Designing a minibinder for a Spongiibacter CULT domain

The target is a CULT domain-containing protein from Spongiibacter: MSDTPVDPALSKWLETLDEGDEHYLYCQQCAAAITRENARQEINGQHRHRFINPAAVVYEVCCFASAPGVDISGEATREHSWFPAHSWQYAHCIDCASHLGWYFERDGQQAFFALIDARITSH

The starting binder is: RAEELIRRARAVFEEAKRAKTKRRFEELMAEVARLIREVLEEDPDLQFAPKDEEYDEAVRRAEEL

A model of the two together, with the target as the first chain:
């Protein structure tokens, strides 16, 4: 019988991990695991951002603190940077090389990924 | 209003990808840029952002002309 009380803080922490660990986002092209929902963050107070680029393509992106499933490539540049004072590089799916978004960083400070919502999927 | 301008800008960019001369390509891309500026004036939630690989490919193709 012996019922050792479960630490309420541990129980809540486990619930947080369970939600995060089970909610992956995948490359829409090849189903590789790209990131997790719990890596999502707000930039300028918003989770989602819309922009138009020099090719007149409108992207809706979500911002993440980490994206282990992408490969960052190209020289960092500030050309056409969405965020002032940030440089950026392309971010591609590490398995199929699909362009999933951009990696932004500011003078060696906090960096983030802006991933194209239509190119990642929750299932 | 902004959606119409975006569609026009995309159509012009698509035509630029098929341009037969550098001069034609440059003329069409100037029109794309003009339309994008109008879009940004019409939609305050939309921002200008990094190029993509489609843009890079169009520029590389035009350099061969």
């Amino acid at each position: 019988m012996s019922d050792t009380p479960v630490d309420p803080a541990l129980s809540k922490w486990l619930e947080t991990l369970d939600e995060g660990d089970e909610h992956y986002l995948y490359c829409q092209q090849c189903a590789a695991a790209i990131t997790r929902e719990n890596a999502r963050q707000e930039i300028n107070g918003q989770h989602r951002h819309r922009f138009i680029n020099p090719a007149a393509v409108v992207y809706e992106v979500c911002c993440f603190a980490s994206a282990p499933g992408v490969d960052i490539s190209g020289e960092a540049t500030r050309e056409h940077s969405w965020f002032p004072a940030h440089s950026w590089q392309y971010a591609h799916c590490i398995d199929c090389a699909s362009h999933l978004g951009w990696y932004f960083e500011r003078d060696g400070q906090q960096a983030f990924f802006a991933l194209i919502d239509a190119r990642i999927t929750s299932h | 209003r902004a959606e119409e301008l975006i569609r026009r800008a995309r159509a012009v960019f698509e035509e630029a990808k098929r341009a037969k001369t550098k001069r034609r390509f440059e003329e069409l891309m100037a029109e794309v840029a003009r339309l994008i500026r109008e879009v940004l004036e019409e939609d305050p939630d939309l921002q200008f952002a990094p190029k993509d690989e489609e843009y890079d490919e169009a520029v590389r193709r035009a350099e061969e002309l």

Every structure and outcome here comes from computation, with no affinity measured.

In the binder's first helix, Phe13 rests against the target's Ala55. Which way does Phe13→Tyr move predicted binding? Downward, so the starting design remains the current lead. Tyrosine keeps the Ala55 contact, and the contacts offer no clear explanation, though a hydroxyl may be a poor match for this small nonpolar patch.

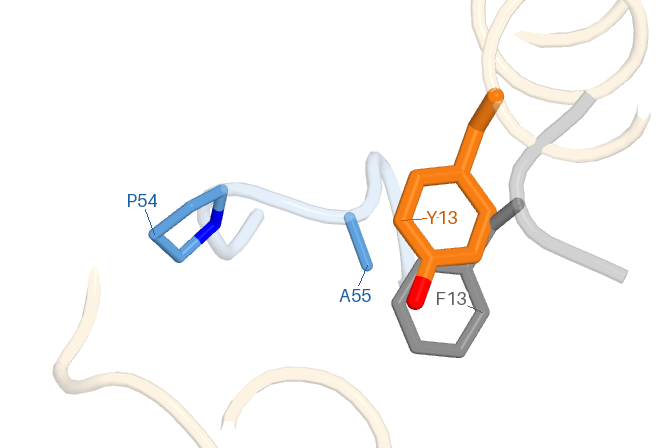
Phe13→Tyr beside target Pro54 and Ala55, with the old side chain gray, the new one orange and target residues blue. In every panel, a dashed line is a polar contact in that particular model; the description keeps to bonds found in a majority of the models.

The binder's loop residue Phe48 lies against target Asn53, Pro54 and His80, while Glu53, in its third helix, touches target Tyr90 and hydrogen-bonds to His92. Would Phe48→Val/Glu53→Lys be a favourable change? No, it is predicted to be unfavourable. Valine only grazes the target, and lysine finds no lasting partner. Either loss could be responsible.

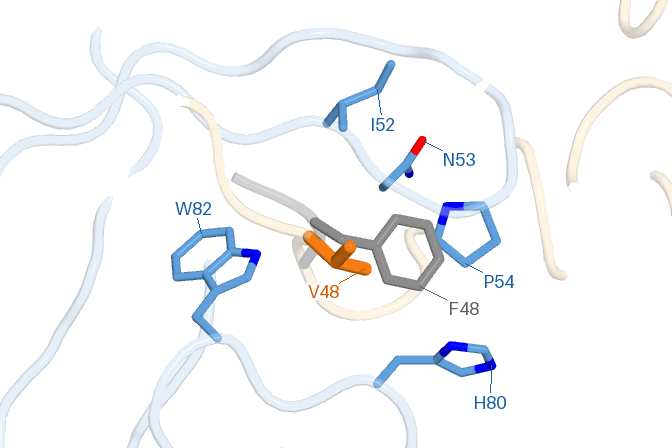
Phe48→Val near target Asn53, Pro54, His80 and Trp82.

In the same loop, Gln47 hydrogen-bonds to target Trp82 and pairs its backbone with target Arg50 and Ile52. Binder Lys51 lies against target Pro54 and Trp88. Before Gln47→Ile/Lys51→Arg goes on an order sheet, is it expected to hurt binding? No, it helps in the prediction and becomes the current lead. Isoleucine keeps the backbone pairing and nestles against target His49, Phe51 and Trp82. Arginine forms a salt bridge with target Glu79 and touches His80 and Trp88. The added nonpolar contact and the charge pair are both plausible contributors.

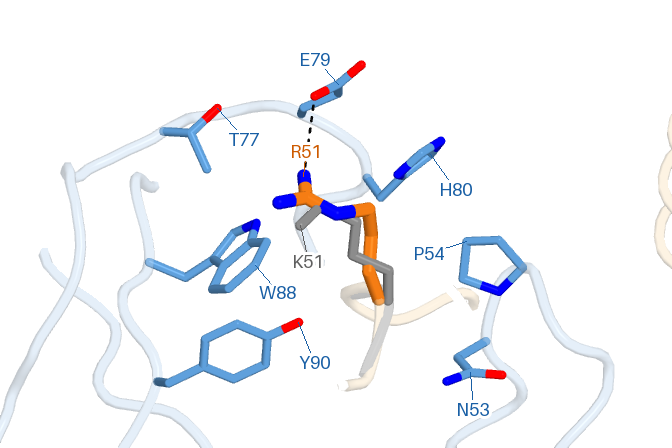
Lys51→Arg among target Glu79, His80, Trp88 and Tyr90.

The binder's loop residue Asp52 hydrogen-bonds to target Asn53 and Tyr59, and through its backbone to Tyr90. In which direction does Asp52→Leu take binding? Predicted binding deteriorates. Leucine touches target Val57, Tyr59 and Trp102, but those hydrogen bonds disappear. The site seems to value a polar partner above extra hydrophobic contact.

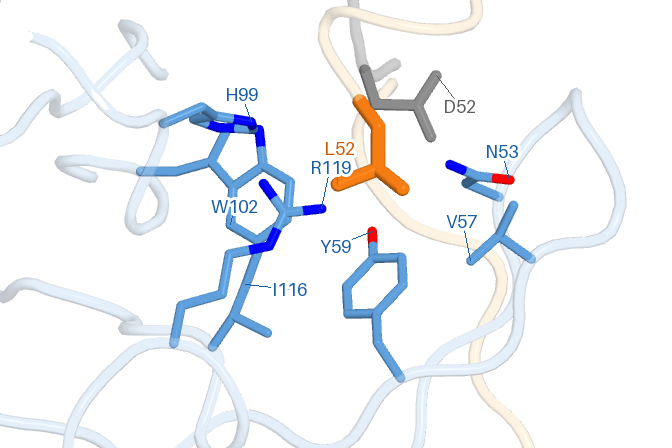
Asp52→Leu near target Asn53, Val57, Tyr59 and Trp102.

Binder Asp43 forms a salt bridge with target Arg50, as binder Arg51 does with Glu79. Phe48 covers target Asn53, Pro54 and His80, and the third helix's Tyr55 meets target Pro54 and Ala55. Might Asp43→Glu/Phe48→Leu/Arg51→Ile/Tyr55→His be favourable? No, the prediction goes against it. Glutamate and histidine preserve their predecessors' contacts, but leucine hardly reaches the target and isoleucine cannot pair with Glu79. Those two are the likelier culprits, though neither is tested alone.

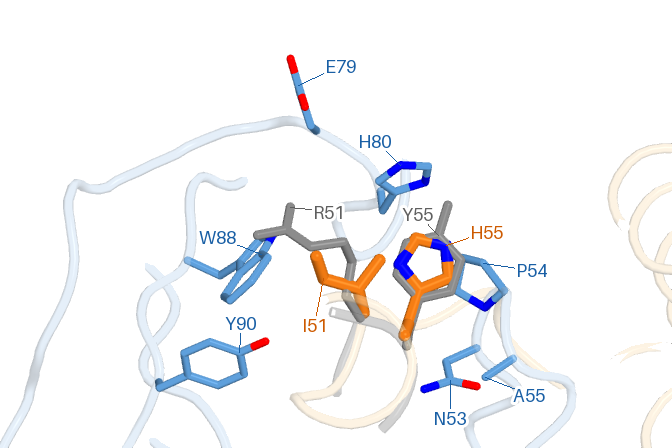
Arg51→Ile and Tyr55→His near target Pro54, Ala55, Glu79 and Trp88.

The binder's loop residue Pro50 sits among target Trp88, Trp102 and Phe104. Binder Asp52 bonds to target Asn53 and Tyr59, Tyr55 touches Pro54 and Ala55, and Asp56 bonds to Tyr90. Would Pro50→Lys/Asp52→Tyr/Tyr55→Val/Asp56→Gly harm binding? Yes, predicted binding suffers severely. The variant cannot be placed reliably on the target, so its contacts are unknown. Disturbing the aromatic pocket and the neighbouring hydrogen bonds together is probably too much.

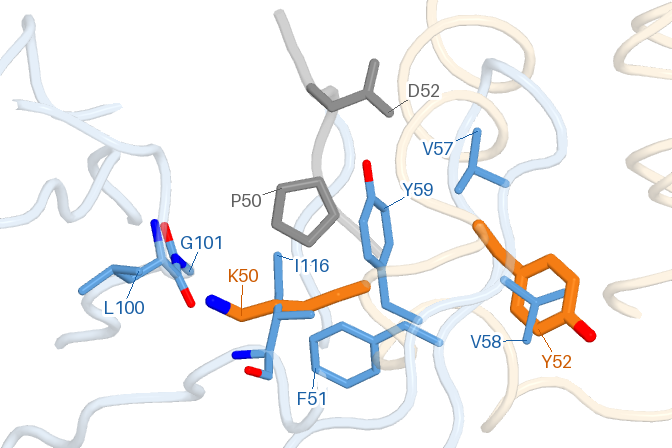
Asp52→Tyr and Pro50→Lys, overlaid on the earlier design's pose, near target Phe51, Val57 and Tyr59.

Ala49, in the binder's loop, touches target Phe51 and pairs its backbone with Ile52. Does Ala49→Gly send binding up or down? Up, by the prediction, and this variant is the new current lead. The backbone pairing survives, while binder Leu46 gains contact with target Phe51, Phe48 reaches Ile52, and Pro50's backbone bonds to Asn53. Removing the methyl group may let the loop settle more snugly along the target's strand.

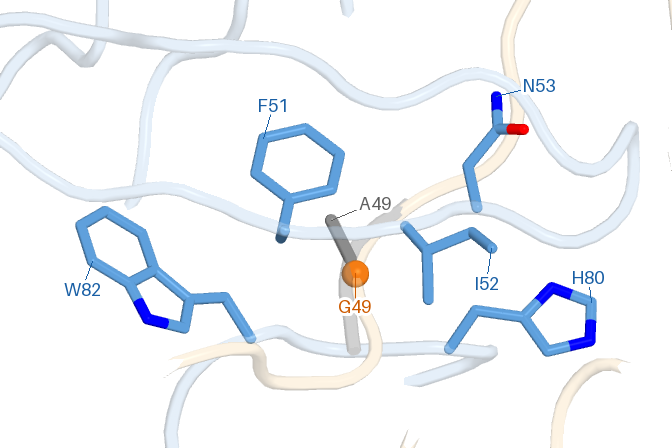
Ala49→Gly beside target Phe51, Ile52, Asn53 and Trp82.

Binder Glu38, in the second helix, has no stable target contact, and Asp45 just brushes target Arg50. Ile47 lies on target Phe51 and Trp82, and Glu53 meets Tyr90 and His92. Could Glu38→Gln/Asp45→Ser/Ile47→Lys/Glu53→Pro count as favourable? Yes, it is predicted to be, and all four substitutions pass into the current lead. Glutamine and serine add no contacts. Lysine keeps Trp82 and the backbone pairing with target Ile52, proline touches target Tyr90 and His99, and binder Pro50 gains Trp82. Proline may steady the start of the third helix, and the acidic target may prefer a less negative binder, but the credit cannot be divided.

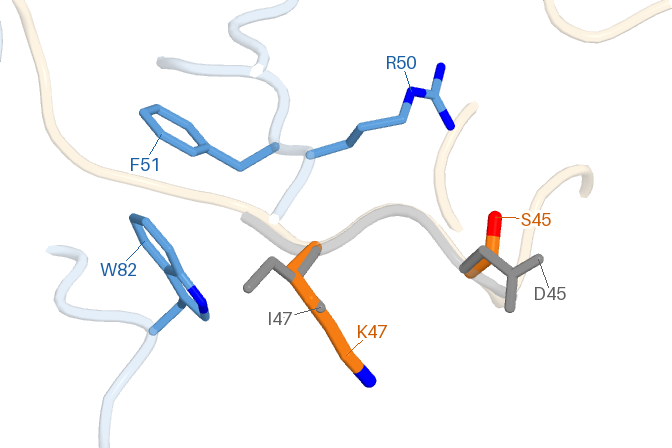
Ile47→Lys and Asp45→Ser near target Arg50, Phe51 and Trp82.

Binder Lys47 now leans on target Trp82, and Phe48 spans target Ile52, Asn53, Pro54 and His80. Is there a binding penalty for ordering Lys47→Arg/Phe48→Met? No, it is essentially neutral in the prediction, and the current lead stays. Arginine loses Trp82 but keeps the backbone pairing. Methionine reaches the same residues as phenylalanine, suggesting that an aromatic ring is optional here.

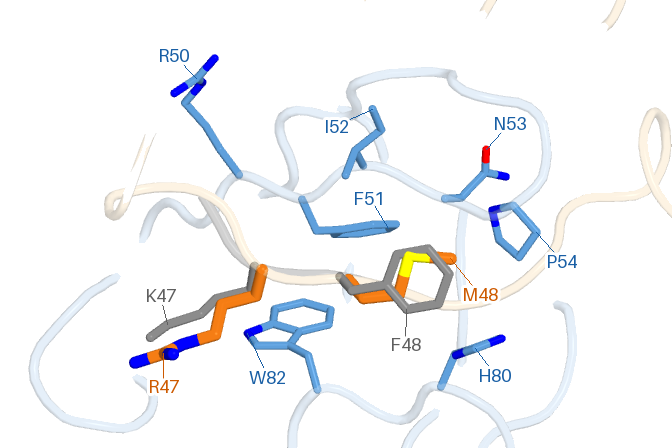
Phe48→Met and Lys47→Arg near target Ile52, Pro54, His80 and Trp82.

The binder's loop residue Leu46 lies across target Arg50, Phe51, Ile52 and Val58, close to where Phe48 covers Ile52 through Pro54 and His80. Which way does Leu46→Phe/Phe48→Ile shift binding? There is no clear predicted shift, and the variant is set aside. Both new residues miss target Ile52, and isoleucine also misses Pro54, retaining Asn53 and His80. Some of this packing appears dispensable.

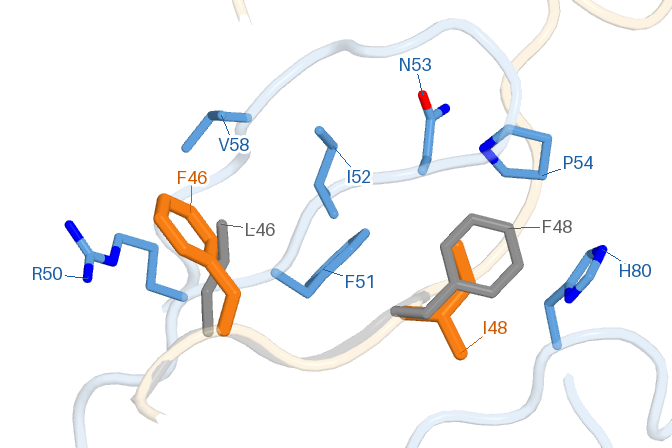
Phe48→Ile and Leu46→Phe near target Arg50, Ile52, Val58 and His80.

Binder Pro50 is enclosed by target Phe51, Trp82, Trp88 and Trp102, while Leu46 rests on the strands that carry Ile52 and Val58. May we call Leu46→Ile/Pro50→Gly favourable? No, it is computed to be unfavourable. Isoleucine keeps most of leucine's contacts, but glycine leaves the aromatic pocket empty, making only a backbone bond to target His80. Losing proline's ring and rigidity is the likelier cause.

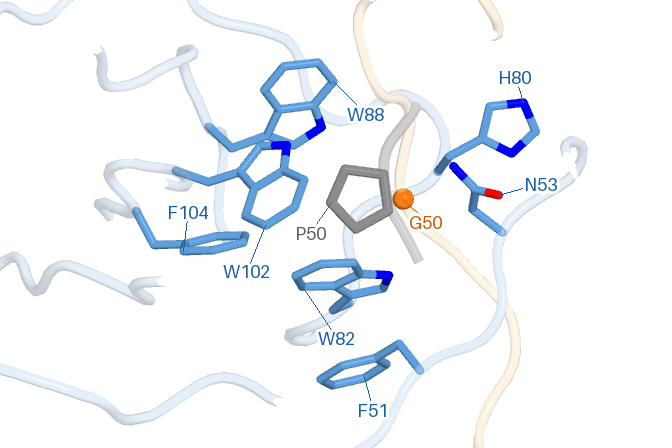
Pro50→Gly among target Phe51, Trp82, Trp88 and Trp102.

Binder Leu46 touches the positively charged target Arg50, among other residues, and Phe48 reaches from target Ile52 to His80. Would Leu46→Arg/Phe48→Tyr hurt binding? No, the predicted effect is about neutral, leaving the current lead in place. Tyrosine reproduces phenylalanine's contacts. Arginine touches target Ile52 but brings a like charge close to Arg50, whose salt bridge with binder Asp43 is lost. This edge of the interface seems forgiving.

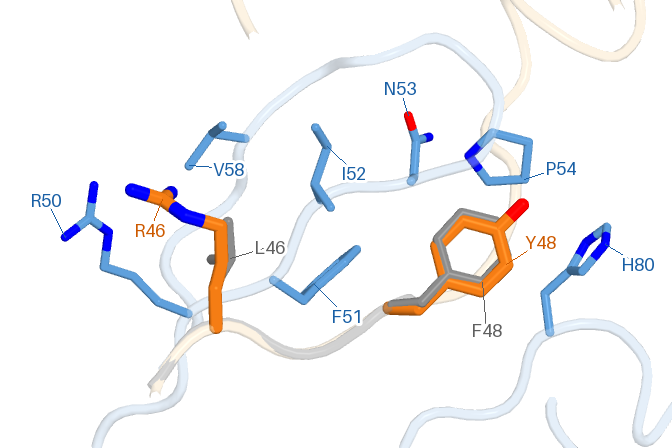
Phe48→Tyr and Leu46→Arg near target Arg50, Ile52, Pro54 and His80.

Binder Gly49 contributes only its backbone pairing with target Ile52. Where does Gly49→Trp take binding? Sharply downward in the prediction. Tryptophan touches much of the target, including Phe51, Trp82, Trp102 and Phe104, yet binder Leu46 and Phe48 lose Ile52, and Pro50 loses Phe51. The bulky ring probably pushes the loop out of its seat, so a well-contacted residue can still make a poorer interface.

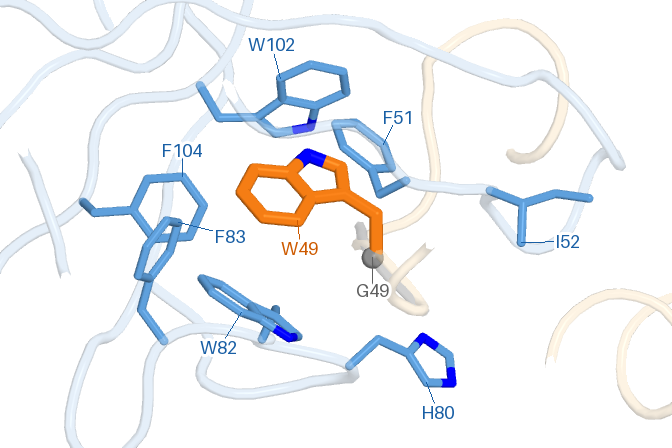
Gly49→Trp among target Phe51, Trp82, Trp102 and Phe104.

Binder Pro50 fills the pocket lined by target Phe51, Trp82, Trp88 and Trp102. Would Pro50→Lys be favourable on its own? No, predicted binding weakens. Lysine keeps the backbone bond to target Asn53 and touches Ser81, Trp88, Trp102 and Phe104, but misses Phe51 and Trp82. Binder Phe48 also slips off target Ile52 and His80. A flexible, charged chain presumably fits the pocket and shapes the loop less well than proline's compact ring.

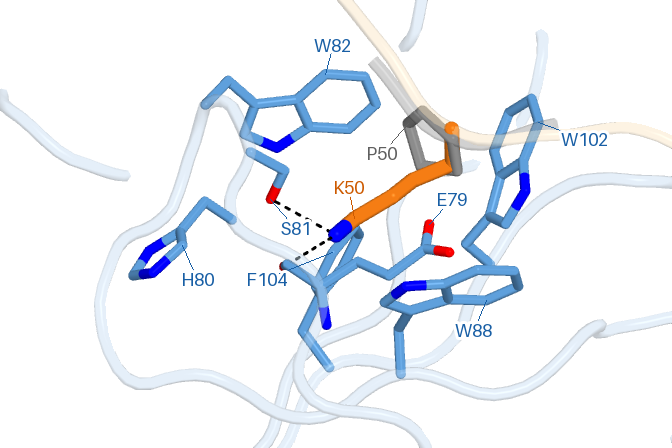
Pro50→Lys near target Ser81, Trp82, Trp88 and Trp102.

Leu40, in the binder's second helix, presses on target Ile52. Should we expect Leu40→Thr to cost any binding? No, the prediction is much the same, and the current lead is kept. Threonine scarcely meets Ile52, but binder Ile6 now touches it, which may compensate.

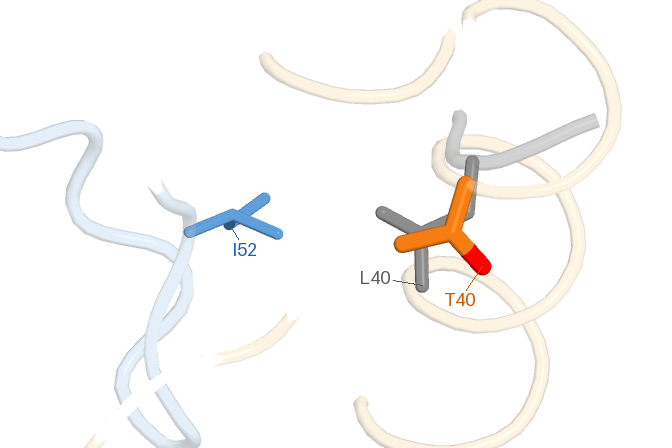
Leu40→Thr beside target Ile52.

Binder Arg10, in the first helix, bonds to the backbone of target Ala55 and lies on Ala56 and Val57, while Phe13 touches Ala55. Gly49 pairs with target Ile52, and Asp52 bonds to Asn53 and Tyr59. In which direction does Arg10→Thr/Phe13→Leu/Gly49→Lys/Asp52→Ser move binding? Far downward in the prediction, with no trustworthy bound arrangement. Crowding position 49 and removing Asp52 would be consistent with the earlier single substitutions, but the helix changes may matter too.

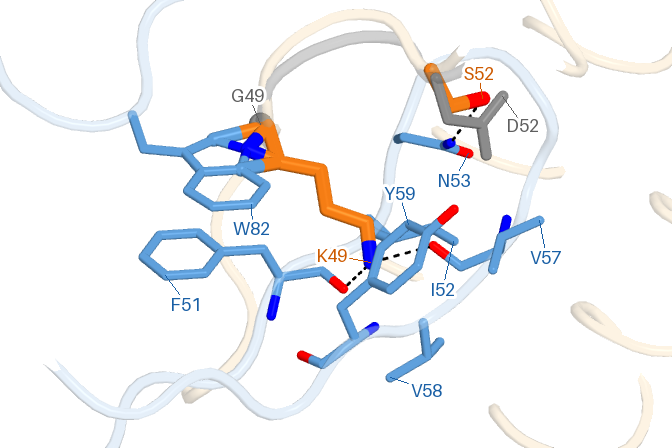
Gly49→Lys and Asp52→Ser near target Phe51, Ile52, Asn53 and Tyr59.

The best design overall differs from the start by Glu38→Gln/Asp45→Ser/Gln47→Lys/Ala49→Gly/Lys51→Arg/Glu53→Pro. It is predicted to bind far better, with a confidently modelled interface.

Its sequence is: RAEELIRRARAVFEEAKRAKTKRRFEELMAEVARLIRQVLEEDPSLKFGPRDPEYDEAVRRAEEL

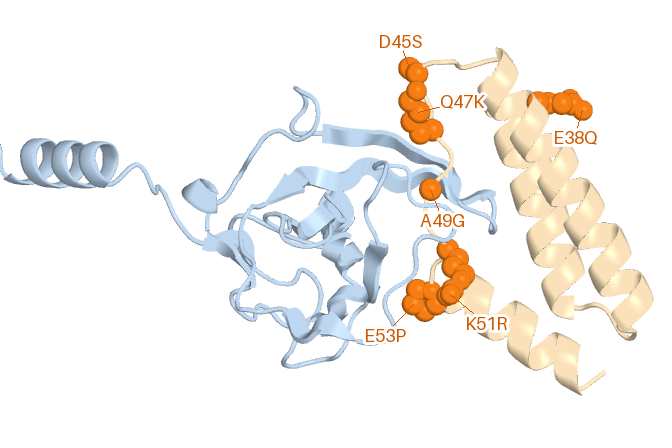
The whole final complex, with the target pale blue, the binder pale orange and side chains that differ from the start as orange spheres.

The predictions favour a binder loop that pairs its backbone with target Ile52 and fits closely into the neighbouring aromatic pocket. They prefer glycine at binder position 49, proline at 50 against target Phe51, Trp82, Trp88 and Trp102, and aspartate at 52 for hydrogen bonds to target Asn53 and Tyr59. Arginine at 51, paired with target Glu79, and proline at 53, against Tyr90, also belong to the best design, although each arrived with other substitutions.

Binder position 48 accepts several sizeable, mostly nonpolar side chains that reach target Asn53 and His80, and positions 40, 46 and 47 appear tolerant. Around the loop, binder Arg10, Phe13, Ile36 and Tyr55 cover the target's Pro54 to Val57 stretch. The predictions argue against bulk at binder position 49, glycine or lysine at 50, a hydrophobic replacement for Asp52, and tyrosine at 13.